Target, 1,3-beta-glucan synthase regulator: MADIQDLIDRLNSSSKHEIFWLGAADKSQISNLENALMLTFPEDFKVFLEKTGGGGVVEQEISGIEDNNALAEFGGTIFYDTNYCRKEYSLPDNLVVIYLKDDEVCWCIDTSKNNNGVVVSFDLFSKKIAKNLFPSFYDFFKEYVELRS

Starting antibody Fv: VH: EVQLQESGPSLVKPSQTLSLTCSVTGDSVSSKEWSWIRKFPGNKLEYMGYIKKDGRAFYHPSLKSRISITRDTSKNQYYLQLNSVTTEDTATYYCASGSRRVWGAGTTVTVSS VL: DIVLTQSPATLSVTPGDSVSLSCRASQSVVFDLHWYQQKSHESPRLLIKYADERLSGIPSRFSGSGSGTDFTLSINSVETEDFGMYFCQQTYLFPETFGGGTKLEIK

Predicted starting complex, target first:
Amino acid sequence: MADIQDLIDRLNSSSKHEIFWLGAADKSQISNLENALMLTFPEDFKVFLEKTGGGGVVEQEISGIEDNNALAEFGGTIFYDTNYCRKEYSLPDNLVVIYLKDDEVCWCIDTSKNNNGVVVSFDLFSKKIAKNLFPSFYDFFKEYVELRS
Amino acid sequence: EVQLQESGPSLVKPSQTLSLTCSVTGDSVSSKEWSWIRKFPGNKLEYMGYIKKDGRAFYHPSLKSRISITRDTSKNQYYLQLNSVTTEDTATYYCASGSRRVWGAGTTVTVSS
Amino acid sequence: DIVLTQSPATLSVTPGDSVSLSCRASQSVVFDLHWYQQKSHESPRLLIKYADERLSGIPSRFSGSGSGTDFTLSINSVETEDFGMYFCQQTYLFPETFGGGTKLEIK
């Protein structure tokens, strides 16, 4: 909880990049998103969404909730990005998209009970989990901030 | 099968604008990300930038003030424009898919007075 | 920018030898490191993506390993068609960058 806020503060204090947050998301909107995707987010990711709503460094944004509307269908929202990858690339139902890397991969939180909170890469070409990248969203976000601050 | 082919001048004078075209066949230019990469004499490769599916382009910071990458969906092409060239811009220029699986054959551009 | 340092600059070998090519990143790129082959007068050809994932159609004698800052491309039993330039590329942090290359040449 406090560790996420410290990372947010570090990124906001940097003059290196333009920062844009989508705006704090209500707990009810986060719950709406979980229900719509039929999964449960890890607590560290929920804290991040409550504080920022998603976003970050402009043009390198973390997927989120835009305008406190969990079901908004715009690119860069968790709802749109996850459903798009489910439909077009057979993304497994337990993965939620948090970062669109390129045409080759997207980065996801795995919400399965045995792997809950691990950040993985999903290969859009082979349609398989390629790598376990970080043990948690917090570890991903820490690296994201360190490299951009 | 996706194929990429570069076209444009082989010689450009210093201070002029270098303009290159990448013709895409086998896929829509608006359905993927596409990039420009150049190789300098001495085998140094530089990722110049790319254009996303939504039409936004992203550029290497060292080129940002003088580079433009655009596309034309009706011609199924995307373009490189590099303003105010110097002899240091002499290179072989490649277009490539965002997946890095498909590259054009490359076009050598010499910047010389 | 993330700097990729490839070593050695040149490897002179006899067909049948096994070799390892090194790529070191100035900061962690996790697994977002890719290997290319480029022969004279050809465009680059992607061999290995994401450190160790060989592309379809690439001979099994090519393999990749590593994570973070240290990466290796291995070629078991070099064949005459393998001579050429080898480049690593990181795609972890924009701008994407390439290593300086390793030339694999016949002894």

The site on the target centred on a charged loop, K101, D102, D103 and E104. Around it lay a second acidic loop from V58 to E61, the loop residue F125, strand residues including V105, W107, D123, K131 and L133, and a helical patch formed by E143, L147 and R148.

Binder residues are marked VH or VL and numbered sequentially along each chain, while unmarked residues belong to the target. All structures and outcomes were computed rather than measured, with each edit judged by its modelled interface. Each step was compared with the baseline, the best design up to that point.

Step 1, VH K32N in CDR-H1, ranked worse. The lysine had rested against D103, and with asparagine the complex could not be placed reliably. A long, positive side chain probably suited this acidic loop better than a short, neutral one, even without a salt bridge. The starting design remained the baseline.

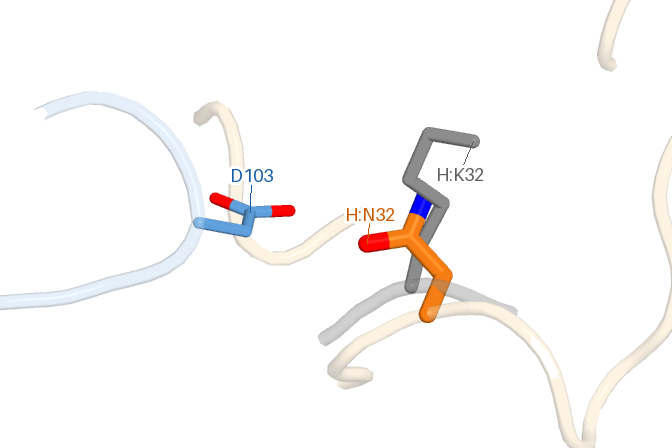
VH K32N beside D103, with the old side chain in gray, the new one in orange and target residues in blue. Each close-up shows one of several predicted models, with close polar atoms joined by dashes; the discussion ignores those that don't recur across predictions.

In step 2, VL D52Y in CDR-L2, predicted affinity fell. The aspartate had formed a salt bridge with K131, whereas tyrosine only grazed A130. A new salt bridge elsewhere, between VH K64 and E59, apparently did not make up for the lost charge pair, and the edit was dropped.

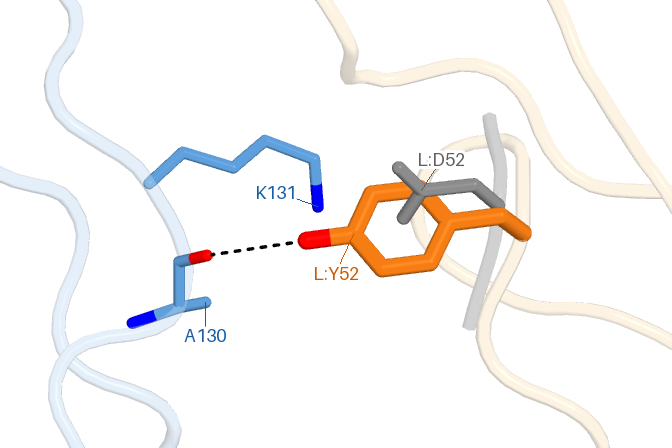
VL D52Y with target residues A130 and K131.

Step 3, VH R101M in CDR-H3, was predicted to be very harmful. Arginine had paired with E104 while lying against F125. Methionine offered length and a greasy surface but no charge, and the variant had no dependable binding geometry in the model. Arginine stayed.

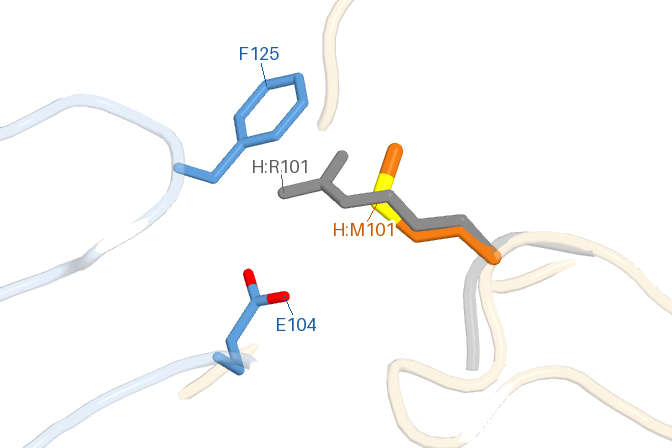
VH R101M laid onto the earlier design's pose, with E104 and F125.

Step 4, VL Y92K in CDR-L3, ranked far better. Tyrosine had sat against W107, E143 and L147. Lysine gave up W107, kept L147 and formed a salt bridge with E143. Elsewhere, VH S99 met E104 and VL F31 reached L133, while VL Q27 left L147 and VL Y50 left E104. The gain could have come from the new charge pair, from removing a bulky ring and letting the interface settle, or from both. This design became the baseline.

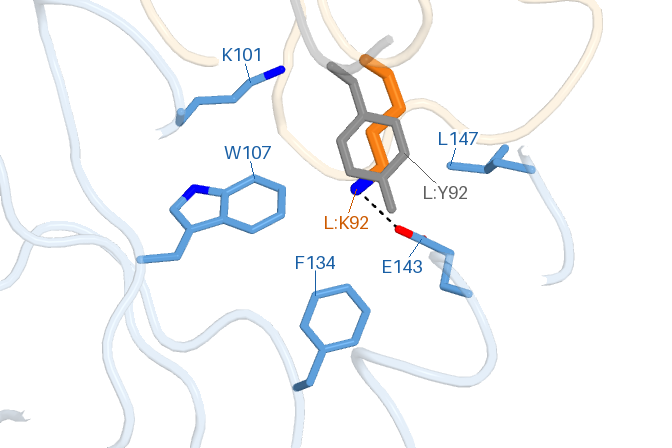
VL Y92K among K101, W107, F134, E143 and L147.

Step 5, VL V30S in CDR-L1, was expected to enhance affinity. Both valine and serine made only glancing contact with E143, so the contacts did not explain the gain. A small polar residue may simply have been more comfortable near a carboxylate. The serine joined VL K92 in the baseline.

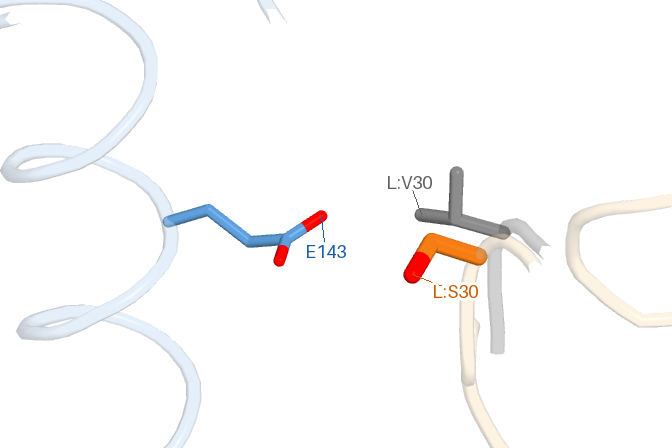
VL V30S next to E143.

With step 6, VH R56S in CDR-H2, predicted affinity fell sharply. In the baseline, this arginine formed a salt bridge with E61 on the second acidic loop. Serine had neither the reach nor the charge to replace it, which may be why the modelled docking became uncertain. The edit was discarded.

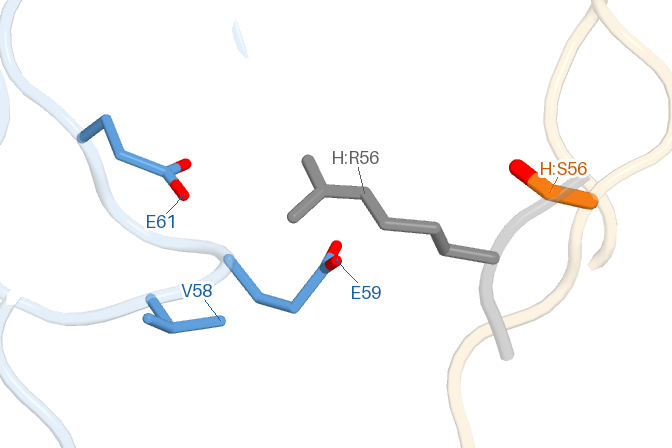
VH R56S near V58, E59 and E61.

Step 7, VH R101I, ranked far worse. Arginine lay against both E104 and F125 and bridged to the glutamate, whereas the short, branched isoleucine yielded no trustworthy arrangement of the complex. As with methionine, hydrophobic character alone seemed inadequate here, and the baseline stood.

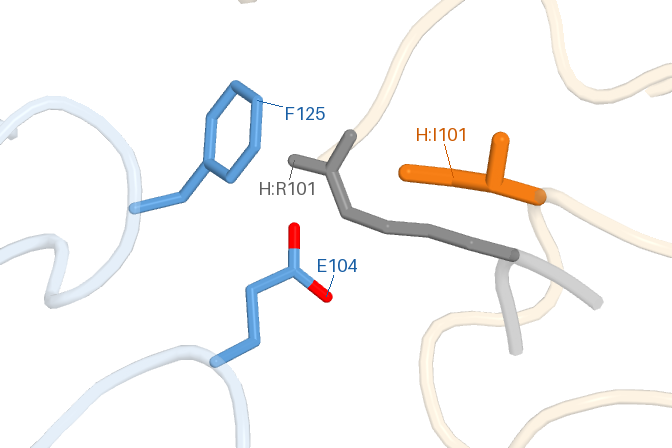
VH R101I with E104 and F125.

Step 8, VL T91Y in CDR-L3, was expected to reduce affinity greatly. Threonine had been linked to K101 by a backbone hydrogen bond, and with tyrosine the model could not settle on a placement. Such a bond depends on close approach, which a large ring may have obstructed. Threonine was retained.

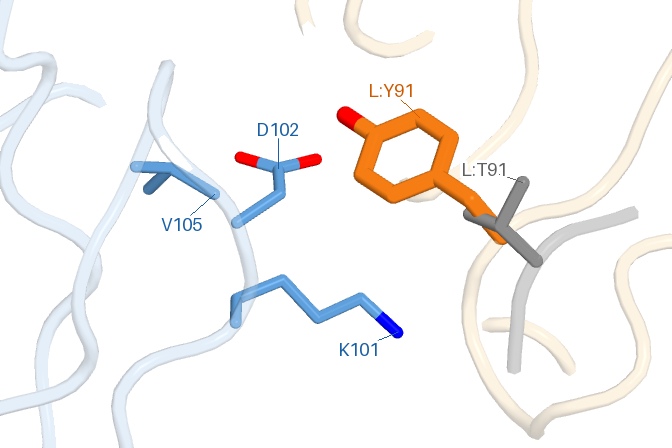
VL T91Y beside K101, D102 and V105.

Step 9, VH R101K, ranked far worse. Lysine preserved the salt bridge with E104 but lost the close fit against E104 and F125. VH K32 also came away from D103, and VH Y50 lost its hydrogen bond and packing with E59, although VL Q27 gained L147 and VL K49 gained packing with E104. Positive charge was evidently not enough. Arginine's flat guanidinium group probably mattered because it could pair with a carboxylate and lie against a neighbouring ring at once. The baseline was unchanged.

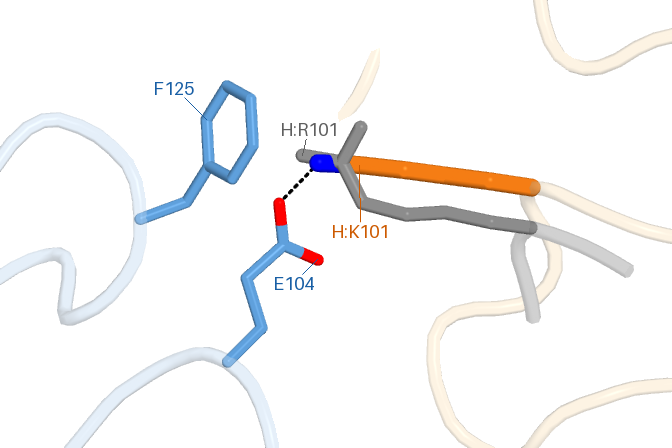
VH R101K with E104 and F125.

Step 10, VL Y50R in CDR-L2, was predicted to be strongly harmful. Tyrosine had hydrogen-bonded to D102, covered V105 and made a backbone hydrogen bond with K131. Arginine exchanged all of this for a salt bridge with D123. VL Q27 reached L147 and VL K92 reached W107, but VH K32 and VH Y50 again lost D103 and E59. The tyrosine's combination of a ring and a hydroxyl appeared more valuable than an added charge pair, so it stayed.

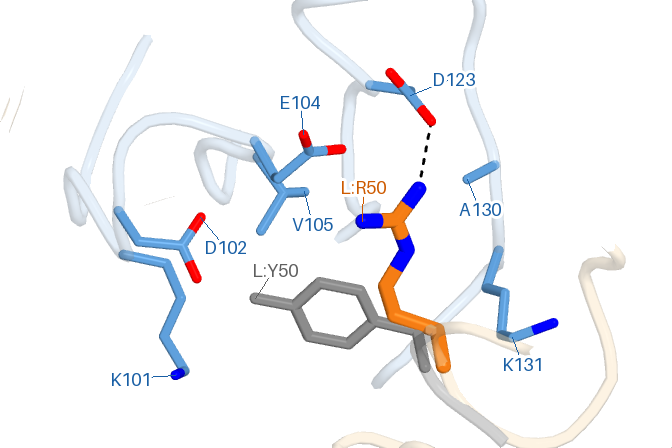
VL Y50R amid K101, D102, E104, V105, D123, A130 and K131.

In step 11, VL D52G, predicted affinity dropped. Glycine made no lasting contact in place of the salt bridge with K131. VL F31 also lost L133, and VL Y50 lost its backbone hydrogen bond with K131. Since both a large and a minimal replacement had ranked worse, the missing carboxylate was the likeliest common cause. Aspartate was kept.

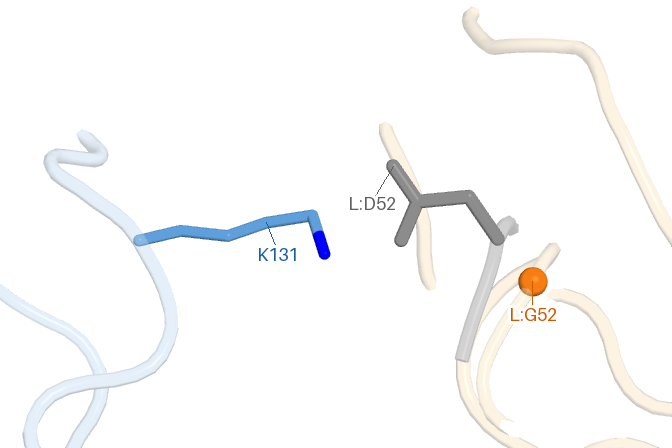
VL D52G beside K131.

Step 12, VL K92I, ranked better. Isoleucine gave up the salt bridge with E143, but kept L147, restored contact with W107 and made backbone hydrogen bonds with Q60 and R148. VL Q27 also returned to L147. The charge pair from step 4 was therefore dispensable in the model. Both lysine and isoleucine had outranked tyrosine, suggesting that this spot preferred an aliphatic side chain to a bulky ring, with the compact isoleucine fitting best. The new baseline carried VL S30 and VL I92.

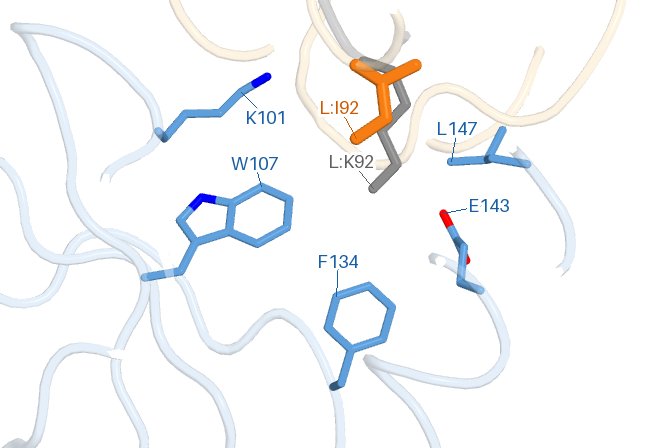
VL K92I among K101, W107, F134, E143 and L147.

Step 13 repeated VH R101M on this baseline, and predicted affinity fell steeply. Methionine held no consistent contact where arginine had engaged E104 and F125. VL S28 gained a hydrogen bond to E143 and VL Y50 engaged E104, but VH K32 and VH Y50 lost their partners, as they had with lysine. The arginine seemed to help seat the rest of VH, and it remained.

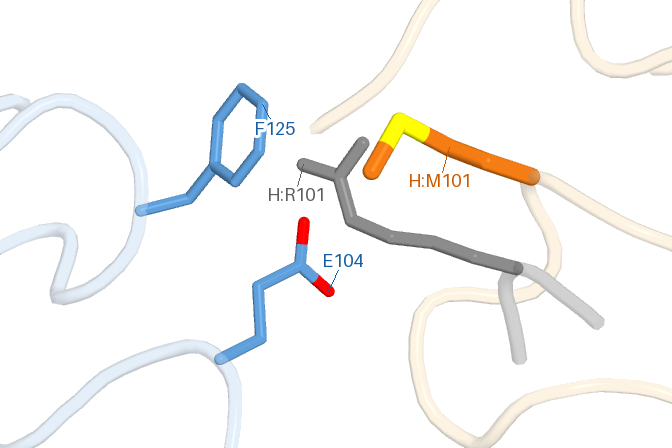
VH R101M with E104 and F125.

Step 14, VH E33Y in CDR-H1, was predicted to be harmful. Tyrosine kept the backbone hydrogen bond and packing with D103 while removing a close approach of two negative charges. However, VH R56 lost its salt bridge with E61, VL I92 its backbone hydrogen bond with Q60, and VL F94 its contact with E59. The larger ring may have shifted the binder away from that loop, outweighing any relief of repulsion. The edit was not adopted.

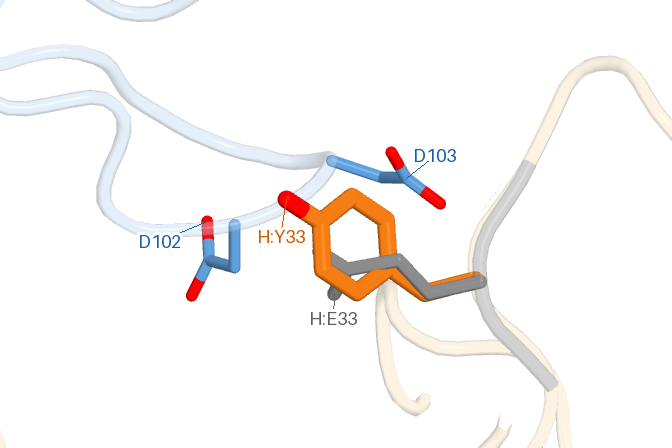
VH E33Y beside D102 and D103.

The best design overall was the one from step 12, which differed from the start only by VL V30S and VL Y92I. It ranked far better than the starting design, and its interface was predicted with confidence.

Final sequence: VH: EVQLQESGPSLVKPSQTLSLTCSVTGDSVSSKEWSWIRKFPGNKLEYMGYIKKDGRAFYHPSLKSRISITRDTSKNQYYLQLNSVTTEDTATYYCASGSRRVWGAGTTVTVSS VL: DIVLTQSPATLSVTPGDSVSLSCRASQSVSFDLHWYQQKSHESPRLLIKYADERLSGIPSRFSGSGSGTDFTLSINSVETEDFGMYFCQQTILFPETFGGGTKLEIK

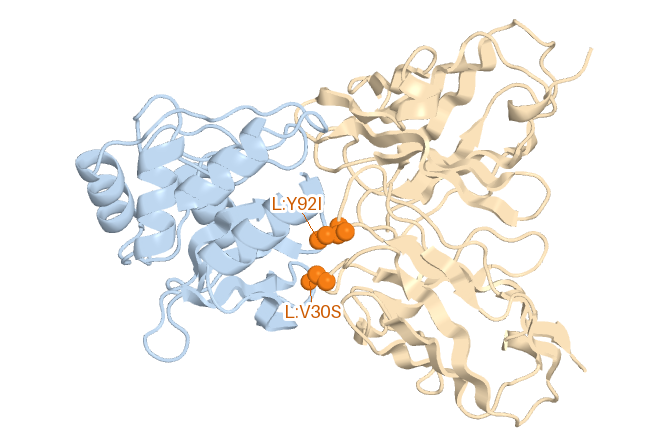
The final complex, with the target in pale blue, the binder in pale orange and the side chains that differ from the start as orange spheres.

For this target, the predictions favored positive side chains facing the acidic loops: VH K32 against D103, VH R56 against E61 and, above all, arginine at VH 101 against E104 and F125. They also favored aspartate at VL 52 opposite K131, tyrosine at VL 50 between D102 and V105, and the small threonine at VL 91 beside K101. Further salt bridges, never tested by an edit, joined VH K53 to D103, VH R100 to D102, VL D32 to K101, VL K49 to E104 and D123, and VL E53 to K131.

The predicted gains came near the helical patch, from a compact aliphatic residue at VL 92 against W107 and L147 and a small polar one at VL 30. The predictions disfavored tyrosine at VH 33, VL 52, VL 91 and VL 92, lysine or hydrophobic stand-ins for VH R101, and trading the varied contacts of VL Y50 for a salt bridge.